# Redesigning a minibinder against a YcfA family protein

The target was a YcfA family protein from Archaeoglobales.

Target sequence: MSKTLKANKVRKALVKKGFKEKKSRHLKFTLHINGKKQRIWTVMSHSRKDIPIWLQKRMMKQLKFEAEEDFYNFVECPMSYEDYVSYLEKRGYL

Starting binder, 66 residues: SMEALLAIRDALSAEKQRTIALQNQTSSSETQAQLDSIENSIDEAYDDMMEEAARVARELARRQHQ

Folding the sequences together gives this model.
């Protein structure tokens, strides 16, 4: 992982891909499909700075990405909500 | 230690996933409320772990700059 990722960009991407944000001391995001909570979730800090590499790696694993490119496509929004759901279905995470 | 924190993280992650699975399997509103309360407790413990991991990471960075 060598790419700079702003926290707000990742936060917005999560919401666009169907994650619901739960605000506490840390931000928690849980995927919902048709109003049903899924077993895909991730956590990030309230920080508006760059997300550190160790957290990017953790978030990538929690979001079920094996390739860094797929994680960056998720964040940069070439990947749609429907693309992400299809990705998870094909791999049996849903 | 960082190793102990990572083990706690993994255990809490597993418990949260189990709780979500149970939330999806029940139609009882009473059981849903109990599972929601359990999930909130897991989330709070996860926040505690994250704060401690951040403290350890800051200390490691500080030592590297000394």

Every structure and binding outcome here was predicted by computer, and none was measured in the lab.

## Round 1: D47E

D47E, in the binder's second helix, left predicted affinity essentially unchanged. The aspartate had hydrogen-bonded to the target's S24 and H26 and formed a salt bridge with its K28. In a shifted pose, the longer glutamate lay against target H26 and V43 and paired with R58 instead. One set of polar contacts had apparently been traded for another of similar worth, and the starting design stayed.

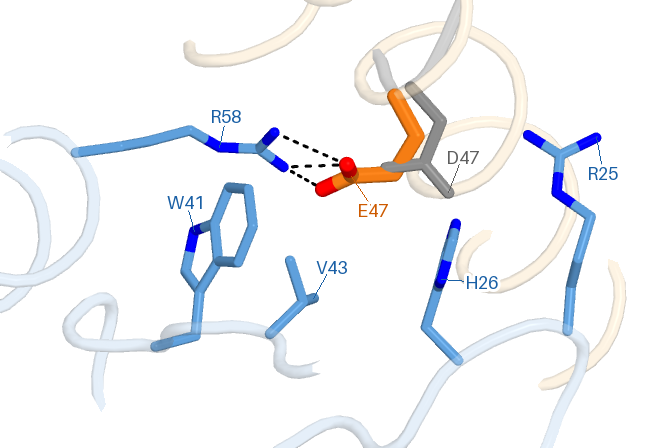
D47E near target R25, H26, V43 and R58, with the old binder laid onto the new pose, the old side chain in gray, the new one in orange and target residues in blue. Dashes in these pictures mark polar contacts in a single prediction; the description keeps to bonds found in a majority of the models.

## Round 2: M50I

M50I, one turn further along that helix, brought a predicted gain. Methionine had only grazed the target's H26 and V43, whereas isoleucine settled against H26. A compact, branched side chain may have fitted there more readily than a long, flexible one. Although binder D47 lost its hydrogen bond to that histidine, this became the best design so far.

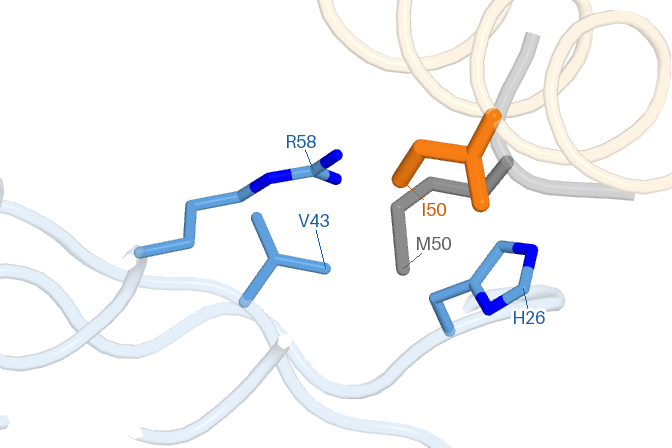
M50I beside target H26, V43 and R58.

## Round 3: R9F

With R9F in the first helix, predicted affinity rose. The binder's arginine had sat close to the target's R58, one positive charge beside another. Phenylalanine removed that pairing and rested against R58, while neighboring binder D10 gained salt bridges to target R58 and K61. Relief of repulsion probably helped, and aromatic rings are good partners for arginine. The substitution was carried forward.

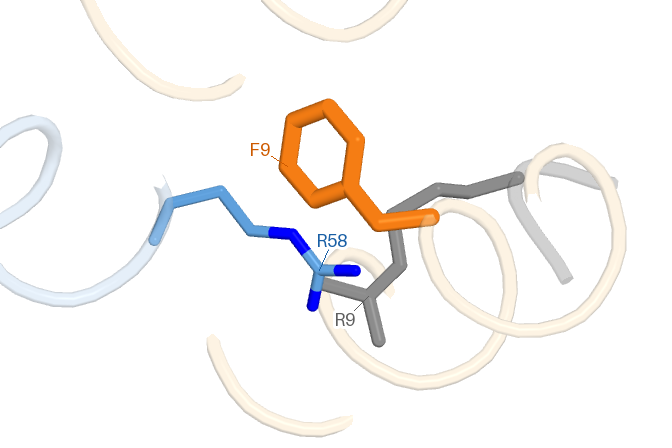
R9F next to target R58.

## Round 4: S13R and I50R

Together, S13R and I50R produced a large predicted loss. The complex could no longer be modelled with confidence, so there were no new contacts to interpret. Binder S13 had sat at the fringe of target W41, R58 and Q62, and I50 had by then been touching target H26 and W54. Long, positive side chains may have crowded these sites or been repelled by the basic surface. Neither could be blamed individually, and both were dropped.

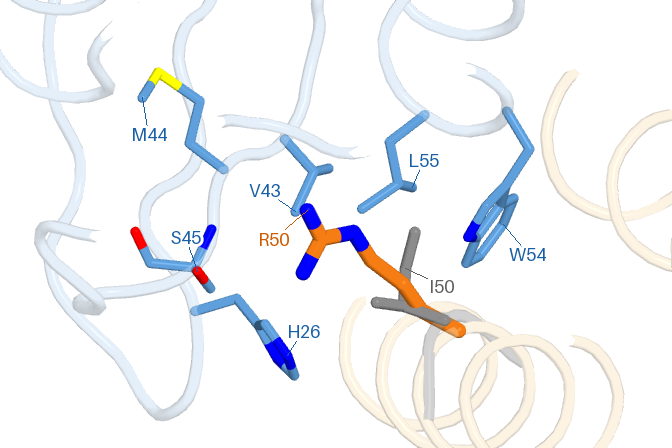
I50R with target H26, V43, W54 and L55.

## Round 5: L6Y and Q17N

The first-helix pair L6Y and Q17N scored above the best design so far. Tyrosine, like the leucine before it, made only glancing contact with the target. Asparagine preserved glutamine's contact with target R39 and added a hydrogen bond to target W41, which binder S13 now also touched. The shorter amide may have been better placed, but the substitutions were not tested separately. Both were kept.

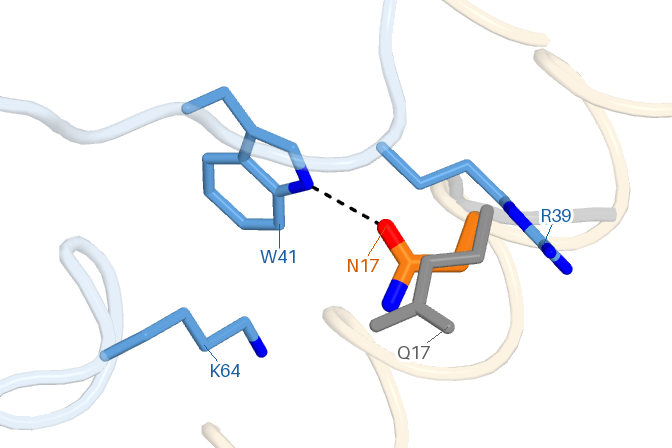
Q17N among target R39, W41 and K64.

## Round 6: N24D

N24D was predicted to be tolerated, with no real gain. The binder's asparagine had leaned on target K36 and hydrogen-bonded to the backbone of K37 in the same loop. Aspartate replaced these contacts with a salt bridge to K36, while binder D43 lost its bridge to target K22. The gains and losses seemed to cancel, and N24 stayed.

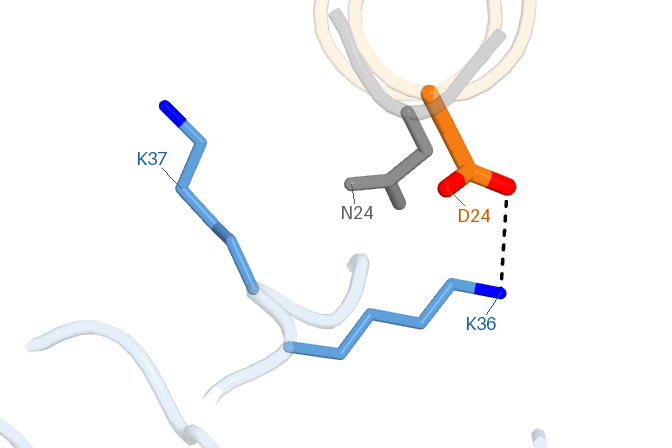
N24D by target K36 and K37.

## Round 7: Y46F

Predicted affinity fell with Y46F. This second-helix tyrosine had lain across the target's strand residues W41 and V43 and hydrogen-bonded to its Q62. Phenylalanine, which lacks only the hydroxyl, held on to W41 but lost the other contacts. The hydroxyl probably both supplied a bond and helped seat the ring, so tyrosine was retained.

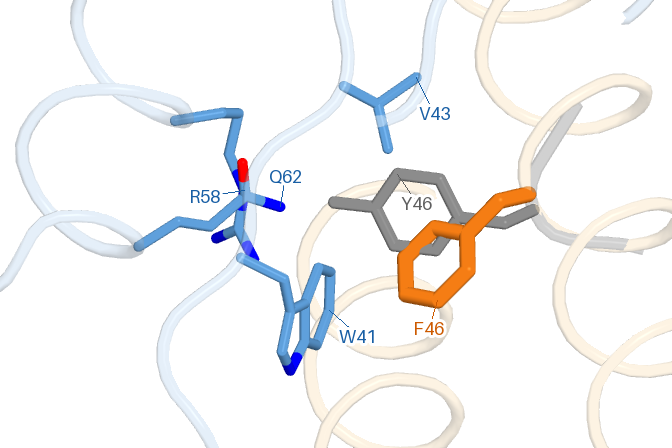
Y46F with target W41, V43, R58 and Q62.

## Round 8: K16F and I20D

Combining K16F and I20D in the first helix led to a predicted loss. Binder K16 had rested on target W41, and the phenylalanine touched both W41 and K28. At position 20, aspartate exchanged isoleucine's packing against target K37 and R39 for a salt bridge to K37. The pose also moved, pulling binder F9 off target W54 and R58, and binder N17 off target R39. Those losses may have outweighed the new contacts, and the pair was discarded.

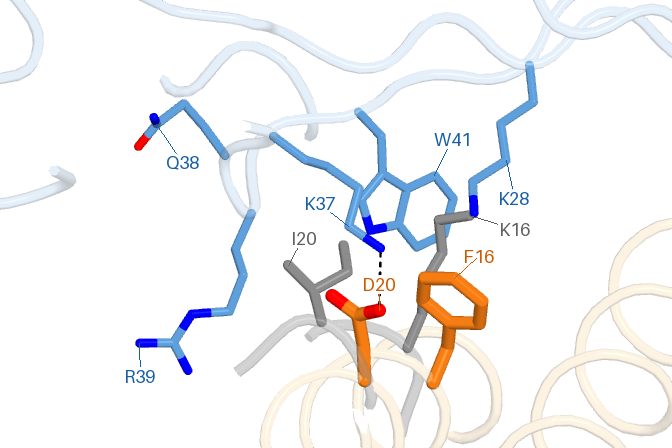
K16F and I20D near target K28, K37, R39 and W41.

## Round 9: Y46I

Y46I scored below the best design so far. Like phenylalanine, isoleucine reached target W41 but gave up tyrosine's contact with V43 and its hydrogen bond to Q62. Binder I50 picked up V43, evidently without making good the loss. Hydrophobic character alone did not seem sufficient at position 46, and tyrosine again stayed.

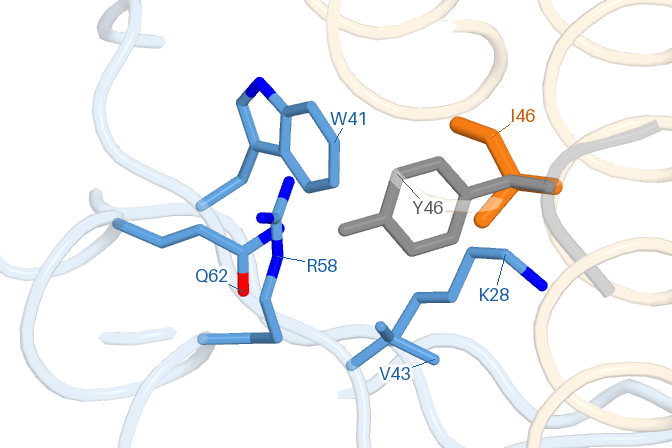
Y46I facing target W41, V43 and Q62.

## Round 10: Y46F and E51R

Y46F paired with E51R was predicted to be severely damaging. Phenylalanine again lost the links to target V43 and Q62. Binder E51 had formed a salt bridge with target R25 and a hydrogen bond with H26; arginine made neither and put a positive charge beside R25. Since Y46F alone had cost less, the charge reversal probably deepened the loss. Neither substitution was kept.

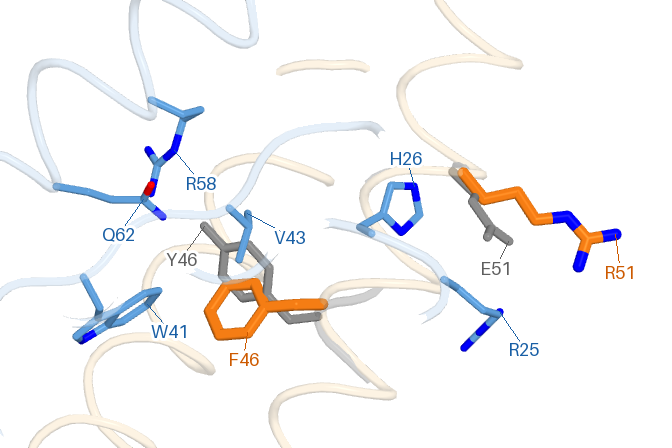
Y46F and E51R with target R25, H26, W41, V43 and Q62.

## Round 11: A21R

A21R made no appreciable difference to predicted affinity. This first-helix alanine had scarcely reached the target's R39. Arginine was long enough to lie against it, but also brought a like charge close. The added contact may have offset the repulsion, or this peripheral site may simply have mattered little. Alanine remained.

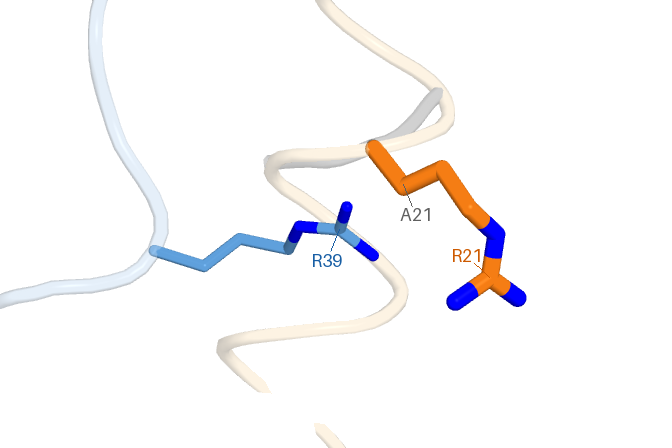
A21R alongside target R39.

## Round 12: I20K and E44T

Predicted affinity dropped sharply with I20K and E44T. Lysine kept isoleucine's contact with target R39 and reached W41, but placed its charge near target K37, and binder Q23 and N24 lost their hydrogen bonds to that residue. In the second helix, threonine gave up glutamate's salt bridge and backbone hydrogen bond with target R25. Both substitutions made the binder less negative opposite basic loops, a plausible cause, though their shares were unknown. Both were rejected.

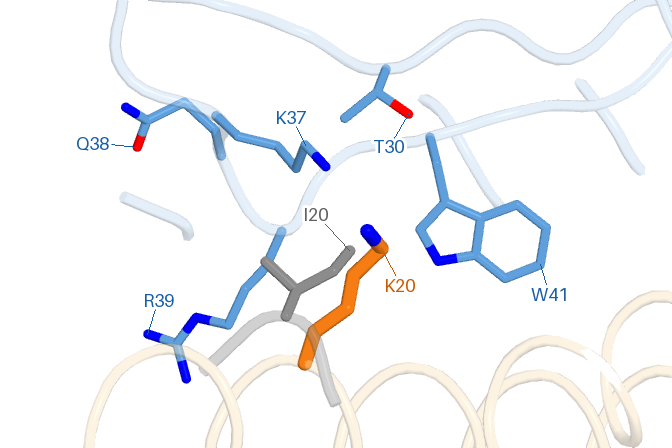
I20K near target K37, R39 and W41.

## Round 13: M2F

M2F, at the start of the first helix, scored level with the best design so far. Methionine had already been in contact with the target's W54, and phenylalanine did the same job without finding new partners. An aromatic ring seemed to offer nothing extra here, so methionine stayed.

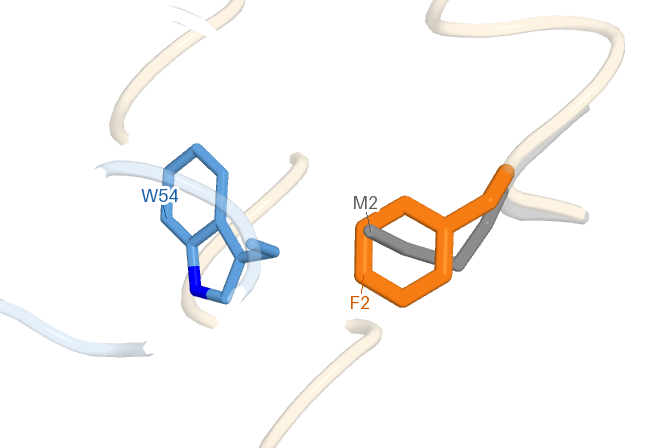
M2F against target W54.

## Round 14: A54W

A54W, in the binder's second helix, was neutral for predicted binding. The alanine had only brushed the target's own W54. The new tryptophan pressed against that residue and target P52 and hydrogen-bonded to target S45, but binder F9 lost its contact with the target tryptophan. The larger side chain may have partly replaced existing packing, and it was not adopted.

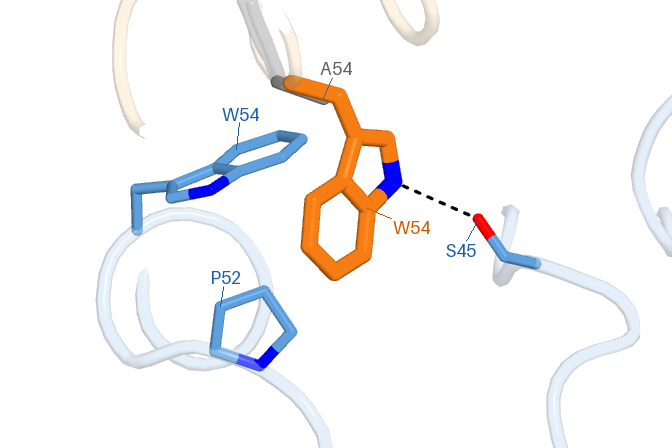
Binder A54W with target S45, P52 and W54.

## Round 15: K16F

On its own, K16F caused a large predicted loss. Phenylalanine touched target W41 just as lysine had, but the pose shifted. Binder F9 moved from target W54 and R58 to W41 and Q62, and binder Q23 lost its hydrogen bond to target K37. F9 had also been dislodged in round 8, suggesting that a rigid ring at position 16 disturbed the seating of the first helix. That round's loss had been smaller, so I20D may have softened the damage. Lysine was retained.

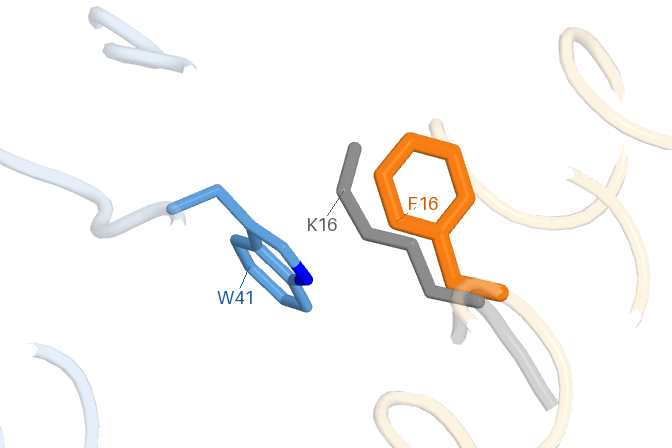
K16F beside target W41.

## Round 16: I50V

Shortening the side chain with I50V left predicted affinity about where it was. Valine maintained contact with target H26 but no longer reached target W54. This agreed with round 2, in which the gain had come with closer packing against H26, and suggested that either compact, branched residue could serve. Isoleucine stayed.

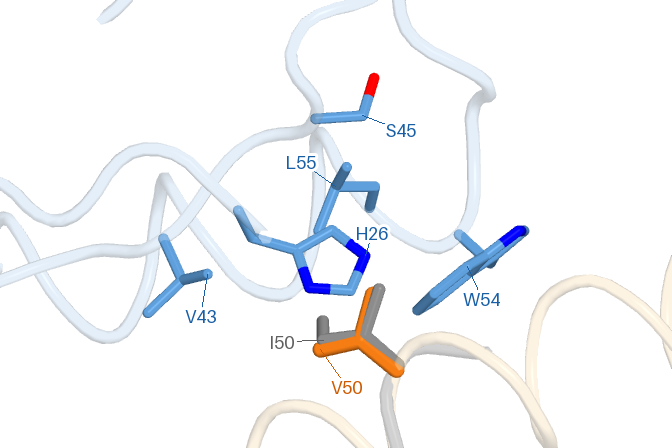
I50V among target H26, V43 and W54.

## Round 17: D43W

D43W, in the second helix, was predicted to be damaging. The aspartate had formed a salt bridge with target K22 while lying against K28. Tryptophan kept the K28 contact and spread onto target W41 and V43, but could not pair with K22. Extra hydrophobic contact apparently did not compensate for removing an acid between lysines, and the substitution was dropped.

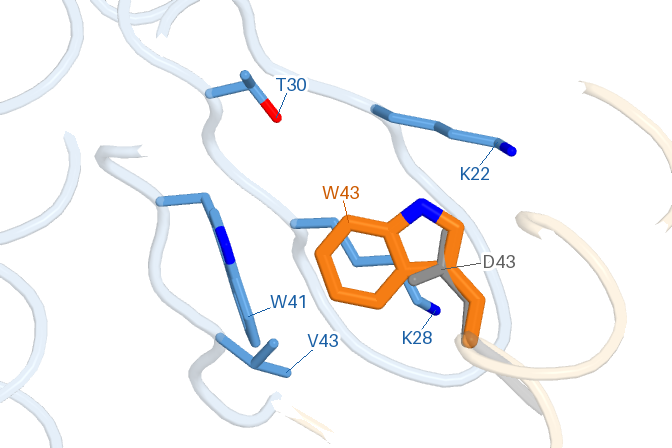
D43W with target K22, K28, W41 and V43.

## The final design

The best design overall came from round 5 and carried L6Y, R9F, Q17N and M50I. It scored far above the starting binder in predicted binding, and its interface was modelled with confidence.

Final sequence: SMEALYAIFDALSAEKNRTIALQNQTSSSETQAQLDSIENSIDEAYDDMIEEAARVARELARRQHQ

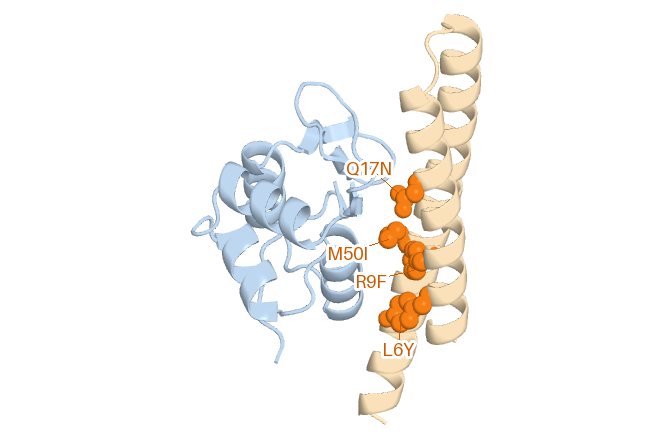
The whole final complex, with the target in pale blue, the binder in pale orange and side chains that differ from the start as orange spheres.

## What this target wants from a binder

The predictions favored two helices that set acidic residues against the target's lysines and arginines, and well-fitted side chains against its W41, V43, H26 and W54.

On the binder's first helix, they favored phenylalanine over arginine at position 9, facing target R58, with D10 free to pair with target R58 and K61. Lysine suited position 16 beside target W41, where phenylalanine upset the pose. Binder N17 hydrogen-bonded to that same tryptophan, although its predicted benefit was never separated from that of Y6. Binder I20, Q23 and N24 held the target loop running from K36 to R39.

On the second helix, the predictions favored tyrosine at position 46, able both to cover target W41 and V43 and to bond with Q62, and isoleucine or valine at position 50 against target H26. They also favored keeping the acids: binder D43 opposite target K22 and, on evidence from paired substitutions, binder E44 and E51 opposite target R25. Binder E39, D47 and D48 supplied further salt bridges.

The main things to avoid were giving up those acids or the tyrosine hydroxyl, and adding positive charge within the interface. Every design with a new arginine or lysine at binder position 13, 20, 50 or 51 suffered a large predicted loss, though always with a second substitution present. Larger side chains at peripheral binder positions 2, 21 and 54 were tolerated but brought no predicted gain.